The nanobody covered a patch of an AraC-type arabinose-binding/dimerisation domain-containing protein from Balneolales. A loop rich in glutamates ran across this surface, beside strands bearing nonpolar side chains, and several basic residues lay around the edges. All structures and binding effects described here were computed rather than measured, and may be mistaken.

Target sequence: MAVRCEITYPSGDQFPERGILSETVHKNDHTALVVMHLAPGEELNEHTSKFPVWIQTMDGQGVLKTPTEEHEMRPGTWIFLNPSEEHAVYPSGDRILRFALVIMK

Starting nanobody: QVQLVESGGGLVQAGGSLRLSCAASGFSVSKNSMYWYRQAPGKEREWVAAILGTKGITRYADSVKGRFTISRDNAKNTVYLQMNSLKPEDTAVYYCNVIIPDEEYVLKNYWGQGTQVTVSA

The two are predicted to dock like this:
Amino acid sequence: MAVRCEITYPSGDQFPERGILSETVHKNDHTALVVMHLAPGEELNEHTSKFPVWIQTMDGQGVLKTPTEEHEMRPGTWIFLNPSEEHAVYPSGDRILRFALVIMK
Amino acid sequence: QVQLVESGGGLVQAGGSLRLSCAASGFSVSKNSMYWYRQAPGKEREWVAAILGTKGITRYADSVKGRFTISRDNAKNTVYLQMNSLKPEDTAVYYCNVIIPDEEYVLKNYWGQGTQVTVSA
């Protein structure tokens, strides 16, 4: 029997007016799917994950910075991070930035 | 360990001023958005002001715009709320807040113990 999770974020989904919102959409012993929302002006500061992570930009624009690299975030862009890689996320402009994180344990 | 300690509250007459302090440890106030909230008796906690991220952009609730100023001193790892032209309706416990994602990107909310501000007519 398969465990399954289906989620859709239509364009009218609630976005934070201020601050950060994090939703753990699904979590089990092997993986977690998280969607993060950064209101304009918010940042995900220098952060590490103990797991490898795929990040897909869902809406908005921004940049993901590591100590040595800068990666553009546009809807549809995928970025992979190895465990323990420091990164920060900075939205661009006056729009929210929404991205999914696929955490592989 | 993340810790927030508010101070500077007290009793003041309407029209007066107070400066609240929030001393932070376990993280850098220069790199994290910091928030002030307040809660009056019998009411829900409400947002008051924010200083955002590394750029330090400030935001205010409509009820305090022009009267309150949020700032930070990075060397002391401390956030301030300068409250001027105080009104009786500003009477509340004021809380400092930071939100820090854990290593699984789950948001952890950290709050101080609060500091009481009482504004007499």

Residues are numbered sequentially along each chain, without an antibody numbering scheme. At the start, the binder's CDR1 and CDR2 met the target loop from G41 to E46, while CDR3 reached across to the strands and to target K27 and K105.

## Step 1: D102→N

Binder D102, in CDR3, hydrogen-bonded to target H47 through its backbone. With D102→N, the modelled interaction stayed about the same, and the starting design was kept. Asparagine made the same bond, which needs no particular side chain.

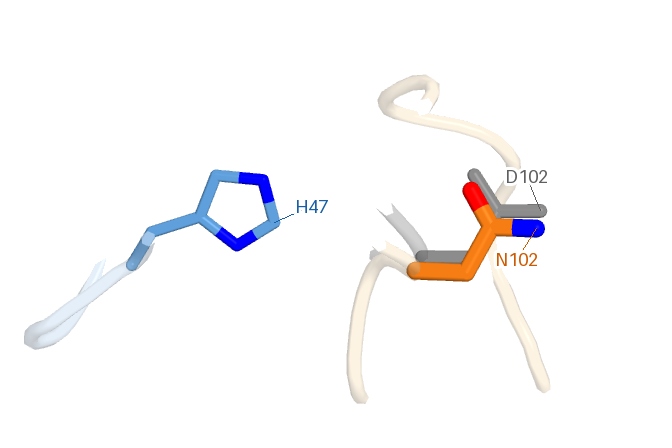
D102→N is shown beside target H47, with the old side chain gray, the new one orange and target residues blue. Each close-up shows one of several predicted models, with close polar atoms joined by dashes; the text goes by what most predictions agree on, which may be fewer bonds.

## Step 2: N32→Q

N32→Q lengthened a CDR1 amide that hydrogen-bonded to target N45. The calculation had no real preference, so asparagine stayed. Glutamine kept the bond and also rested against N45, suggesting that either amide could serve.

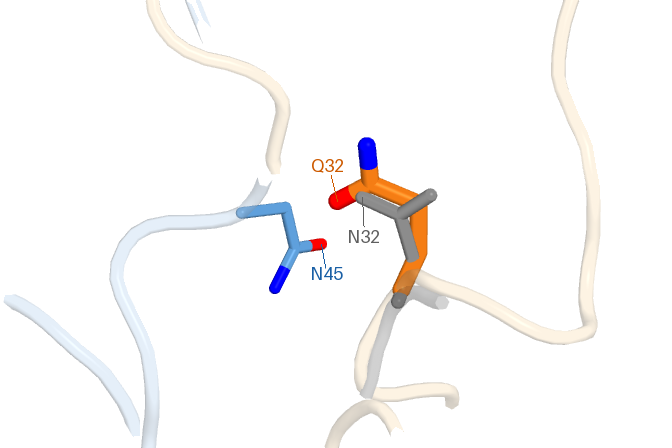
N32→Q is shown with target N45.

## Step 3: E103→P

In CDR3, E103 lay against target K50 and made a backbone hydrogen bond to target S49. E103→P left the modelled interaction essentially unchanged and was not retained. Proline still touched K50 and made a main-chain bond to it in place of the one to S49, while binder E104 lost its salt bridge to target K105. Gains and losses may have cancelled.

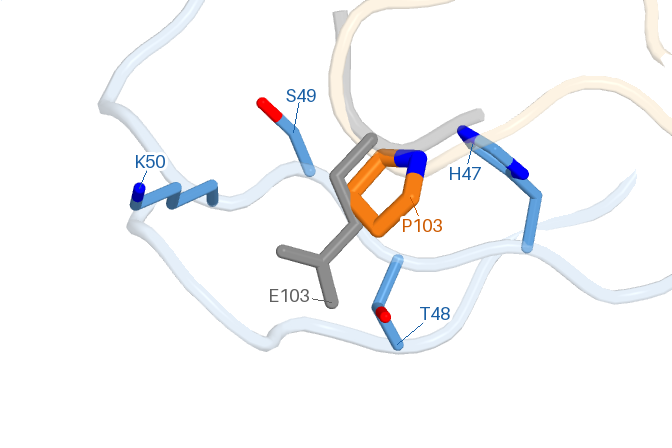
E103→P is shown with target H47, T48, S49 and K50.

## Step 4: Y35→L/Y105→L

Two binder tyrosines changed together. Y35, in CDR1, hydrogen-bonded to target E42. Y105, in CDR3, sat in a pocket among target M36, L44, H47, S49, L101 and I103, hydrogen-bonding to H87 and, through its backbone, to S22.

The pair was disfavored by the calculation and dropped. The binder shifted, with L35 against target R18 and L105 against target S49, V53, L101 and I103. Both tyrosines' hydrogen bonds were gone. Leucine offers nonpolar surface but no hydroxyl, a plausible cost at either site, though the two effects could not be separated.

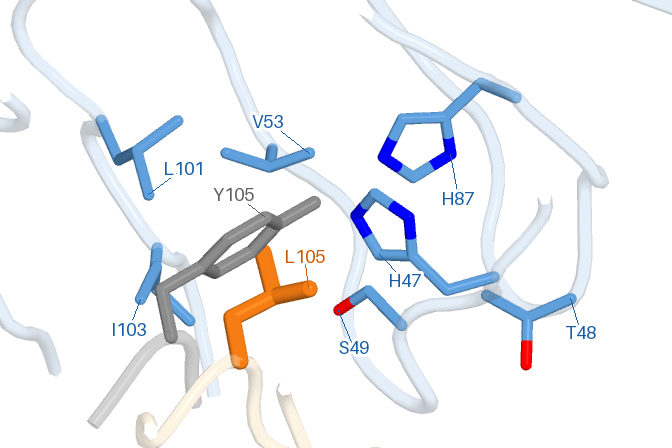
Y105→L is shown among target H47, T48, S49, V53, H87, L101 and I103.

## Step 5: K31→A/S33→K

In CDR1, K31 formed a salt bridge with target E46 and a backbone hydrogen bond to target N45, while S33 hydrogen-bonded to target E42. The calculation strongly disfavored K31→A/S33→K, and the starting design stood. No reliable binding arrangement emerged, so new contacts could not be read. Removing the salt bridge, crowding a small residue's site with lysine, or both might have been responsible.

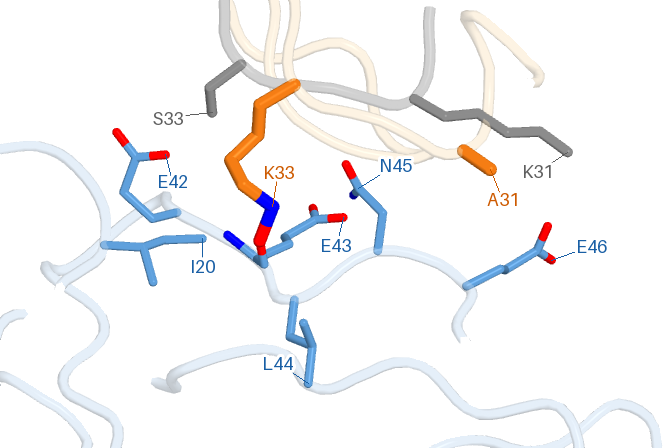
K31→A/S33→K is shown with target I20, E42, E43, L44, N45 and E46.

## Step 6: N109→D

Binder N109, late in CDR3, had no consistent contact with the target. With N109→D the modelled interaction got stronger, and this became the best design so far.

Aspartate formed a salt bridge with target R18. That arginine left binder W47 and settled against binder Y35, Y37 and I99. A carboxylate of nearly the same shape as the old amide probably helped by holding the long, charged side chain against this part of the nanobody.

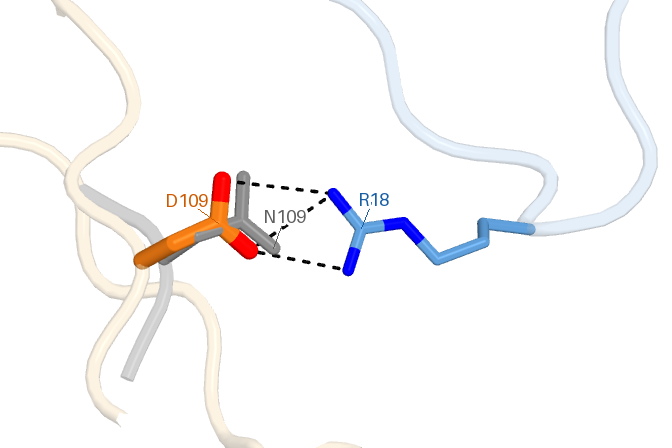
N109→D is shown with target R18.

## Step 7: K31→H/E103→W

Binder K31 still paired with target E46 and bonded to the target's N45, while binder E103 hydrogen-bonded to target S49 and K50 and lay against the latter. K31→H/E103→W weakened the modelled interaction and was set aside.

Histidine kept the backbone bond to N45 but not the salt bridge. Tryptophan kept the bond to S49 and spread over target S49, K50 and F51, but lost the bond to K50. The added aromatic surface apparently did not repay the lost polar contacts, although neither change was tested alone.

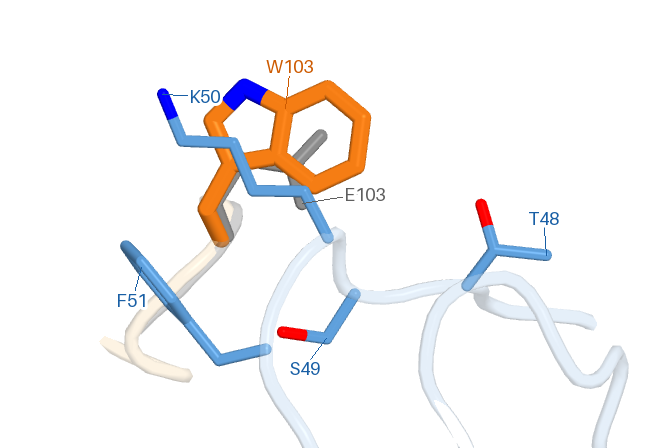
E103→W is shown with target T48, S49, K50 and F51.

## Step 8: D102→R

D102→R reversed the charge of the CDR3 residue whose backbone bonded to target H47. The change was favored by the calculation and joined D109 in the best design so far.

Arginine showed only the same backbone bond. Nearby, binder E104 moved from target F51 to I103, and binder E103 lost its bonds to target S49 and K50. These contacts did not explain the gain. Nor was removing the negative charge a sufficient explanation, since asparagine had made no difference earlier.

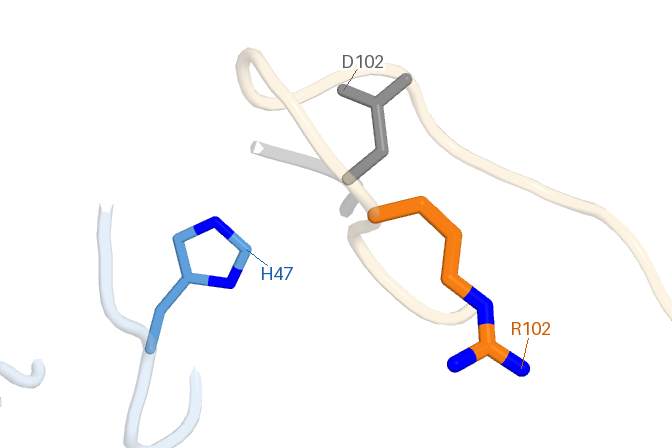
D102→R is shown with target H47.

## Step 9: L52→H

Binder L52, in CDR2, rested on target G41. After L52→H the modelled interaction got much weaker, so leucine remained. Histidine touched target G41 and E42 and hydrogen-bonded to the G41 backbone. CDR1 gained some contacts, but binder S33 lost its bond to E42, and binder T54 lost both of its bonds to target E43. The rigid ring may have disturbed the fit of CDR2 along the loop.

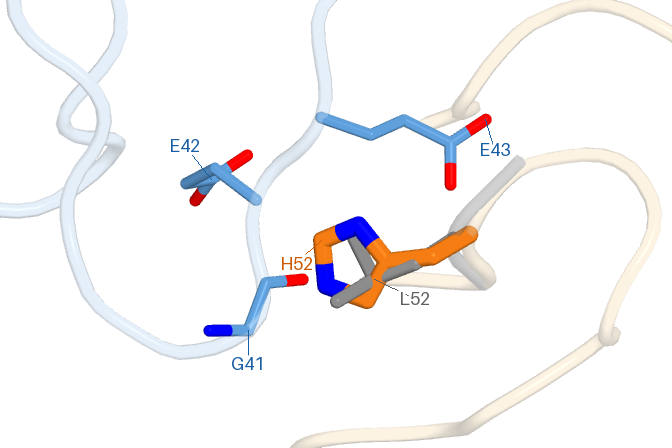
L52→H is shown with target G41, E42 and E43, the old binder laid onto the new pose.

## Step 10: Y105→K

Binder Y105 now lay among target M36, L44, H47, H87, L101 and I103, still hydrogen-bonded to S22 and H87. Y105→K was heavily disfavored by the calculation and discarded. Lysine hydrogen-bonded to both histidines and touched L101 and I103, but lost M36, L44 and the backbone bond to S22. A slender, charged chain was probably a poor filling for a largely nonpolar pocket.

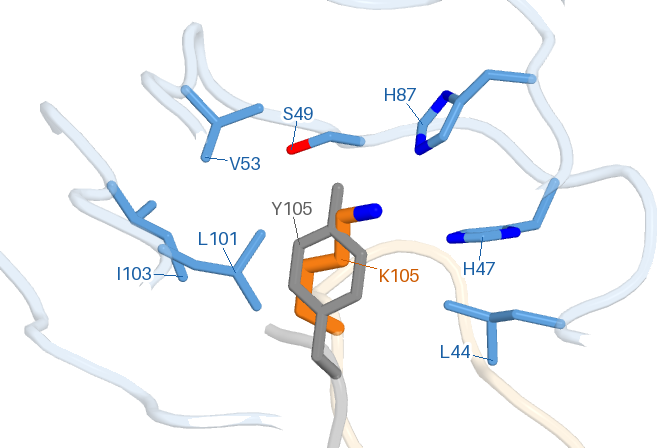
Y105→K is shown among target L44, H47, S49, V53, H87, L101 and I103.

## Step 11: Y105→W

Y105→W put a larger aromatic group in place of the tyrosine that filled this pocket and bonded to target H87. The modelled interaction became far weaker, and tyrosine stayed.

Tryptophan kept the S22 bond and reached target V53, I55 and L81, but lost M36 and the hydrogen bond to H87. The salt bridges from binder K31 to target E46 and from binder E104 to target K27 also disappeared. The pocket seemed to require a particular shape and polar group, which extra bulk could not replace.

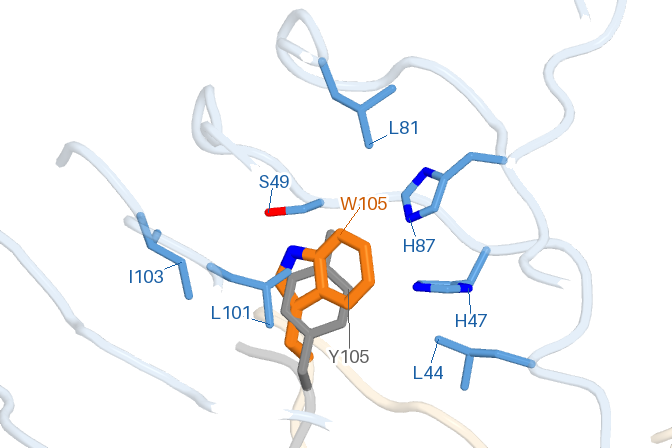
Y105→W is shown among target L44, H47, S49, L81, H87, L101 and I103.

## Step 12: Y105→S

Y105→S kept a hydroxyl but removed the ring that lay between the pocket's nonpolar walls. The calculation disfavored it by a wide margin, and it was not kept. Serine only grazed target L101 and I103 and made no bond to H87. Taken together, the replacements suggested that tyrosine both filled the space and carried its hydroxyl far enough to meet that histidine.

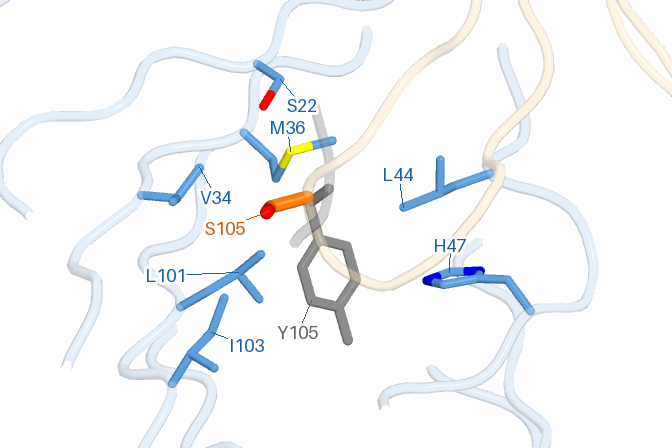
Y105→S is shown among target S22, V34, M36, L44, H47, L101 and I103.

## Step 13: L52→Q/G53→A

In CDR2, L52 rested on target G41, and G53 only brushed target G41 and E43. L52→Q/G53→A strengthened the modelled interaction, and both changes entered the best design so far.

Glutamine kept the G41 contact and hydrogen-bonded to the backbone of target E42, while alanine lightly touched target E43 and N45. Binder S33 exchanged its bond to E42 for a backbone bond to N45, as it had with histidine at 52, but this time binder T54 kept its bonds to E43. A flexible, neutral amide may have suited the loop's exposed backbone, though alanine's share of the gain was unknown.

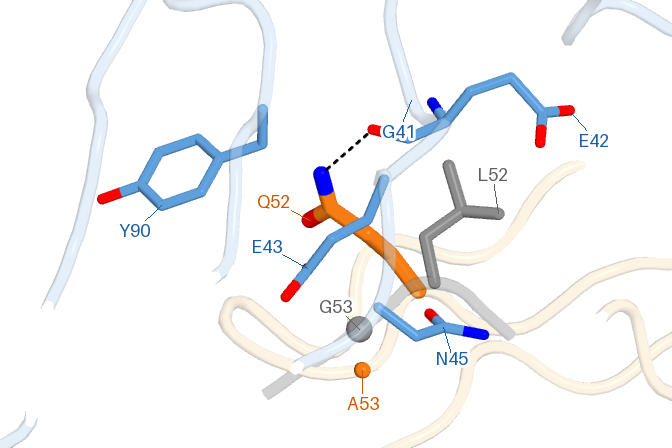
L52→Q/G53→A is shown with target G41, E42, E43, N45 and Y90, the old binder laid onto the new pose.

## Step 14: Q52→D

Q52→D shortened and charged the binder residue that touched target G41 and bonded to the E42 backbone. The modelled interaction weakened sharply, so glutamine was retained. Aspartate lost both contacts and sat close to target E43, and binder T54 lost a hydrogen bond to target K65. Repulsion between the carboxylates was a likely cause, along with the loss of the amide as a hydrogen-bond donor.

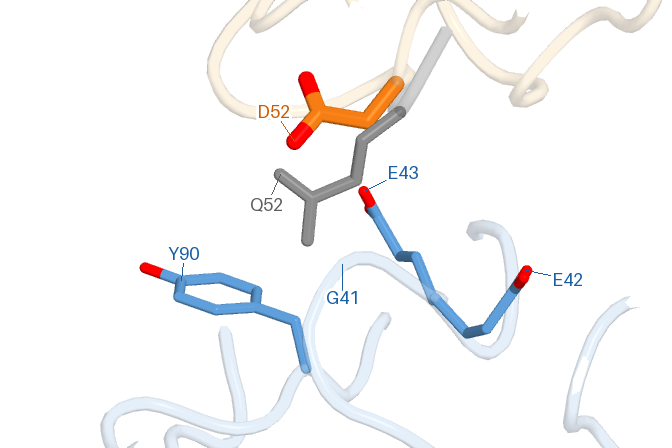
Q52→D is shown with target G41, E42, E43 and Y90.

## Step 15: K55→R

Binder K55, in CDR2, lay against target Y90. The calculation disfavored K55→R, and lysine stayed. Arginine also lay against Y90, but binder Q52 lost its contact with target G41, and binder T54 its bond to target K65. The broader head group may have nudged these neighbors out of place.

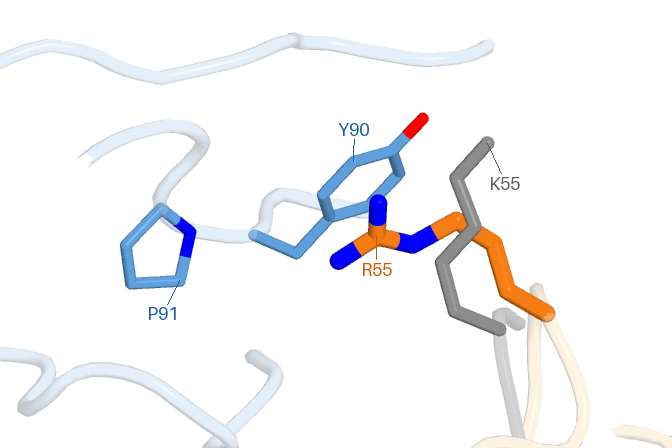
K55→R is shown with target Y90 and P91.

## Step 16: P101→Y

In CDR3, P101 nestled against target L44, N45 and H47. P101→Y made the modelled interaction much weaker and was rejected. Despite its size, tyrosine made only glancing contact with target L44 and T48, and binder N32 lost its hold on N45. Proline's compact ring probably fitted the target loop closely while also restraining CDR3.

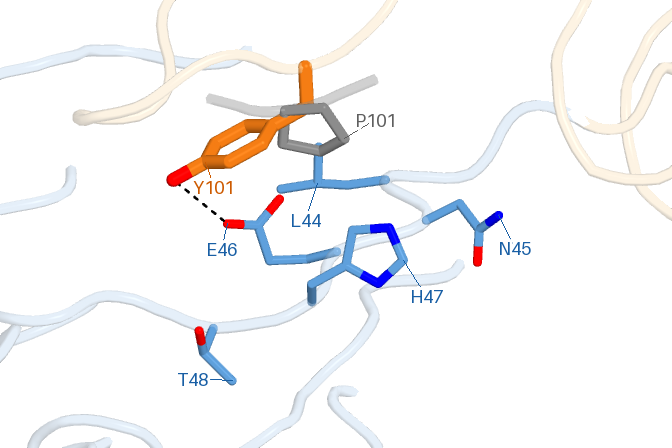
P101→Y is shown with target L44, N45, E46, H47 and T48.

## Step 17: T54→Y/V106→K

Binder T54, in CDR2, bonded to target E43 through both backbone and side chain, hydrogen-bonded to target K65, and touched K65 and Y90. V106, in CDR3, barely reached target S22. T54→Y/V106→K was strongly disfavored by the calculation, and neither change was kept.

Tyrosine retained the backbone bond and the packing, but traded the side-chain bonds to E43 and K65 for one to target E70. Lysine hydrogen-bonded to target T24. Binder N32 and Q52 lost their earlier bonds to the loop, though Q52 found another. Disruption of this polar network may have outweighed the new bonds, but the cost could not be assigned to either change.

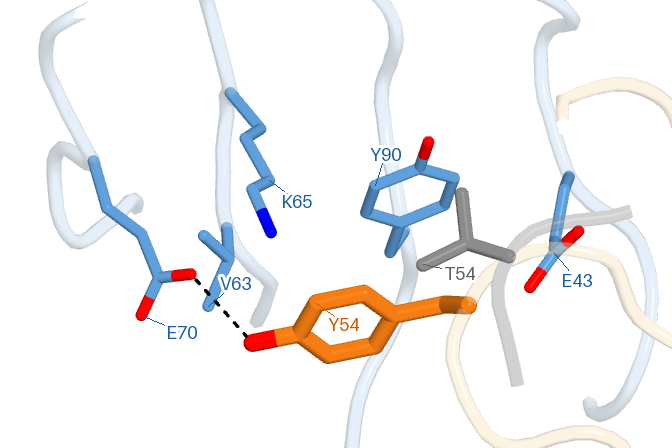
T54→Y is shown with target E43, V63, K65, E70 and Y90.

## The resulting design

The best design overall came from step 13 and carried L52→Q/G53→A/D102→R/N109→D. Its modelled interaction was much stronger than that of the starting nanobody, and its interface was predicted with confidence.

Final nanobody: QVQLVESGGGLVQAGGSLRLSCAASGFSVSKNSMYWYRQAPGKEREWVAAIQATKGITRYADSVKGRFTISRDNAKNTVYLQMNSLKPEDTAVYYCNVIIPREEYVLKDYWGQGTQVTVSA

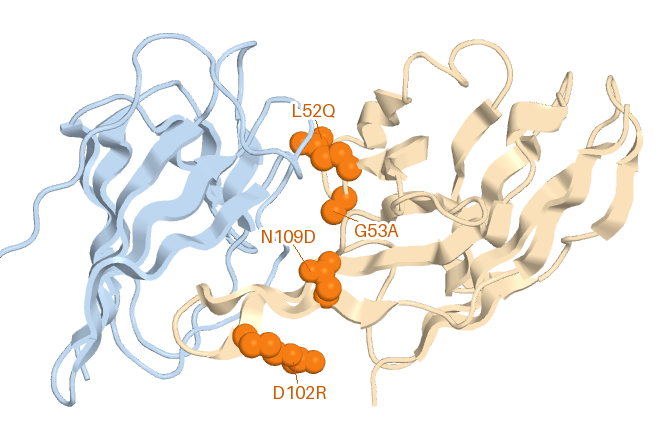
The whole final complex is shown with the target pale blue, the binder pale orange and the side chains that differ from the start as orange spheres.

## What the predictions favored

The clearest preference was for tyrosine at binder position 105, with its ring among target M36, L44, H47, L101 and I103 and its hydroxyl at H87. Smaller, larger and charged replacements all fared much worse. Beside it, the predictions favored compact proline at binder 101 and, for reasons the contacts left open, arginine at 102. Binder L107 covered the target strand from I20 to S22, though it was never varied.

Along the target's acidic loop, the favored design used neutral hydrogen-bonding groups: an amide at binder 32, serine at 33, tyrosine at 35, glutamine at 52 with alanine beside it, and threonine at 54. Of these, only 32 and 52 were varied singly. Around the edge, it paired opposite charges. Aspartate at binder 109 against target R18 was a gain traced to a single change, while binder K31 met target E46, and binder E104 met target K27 and K105.

The predictions argued against an acid or a histidine at binder 52, arginine in place of lysine at 55, and a bulky aromatic at 101. New contacts were generally not favored when they came at the expense of the hydrogen bonds and salt bridges already in place.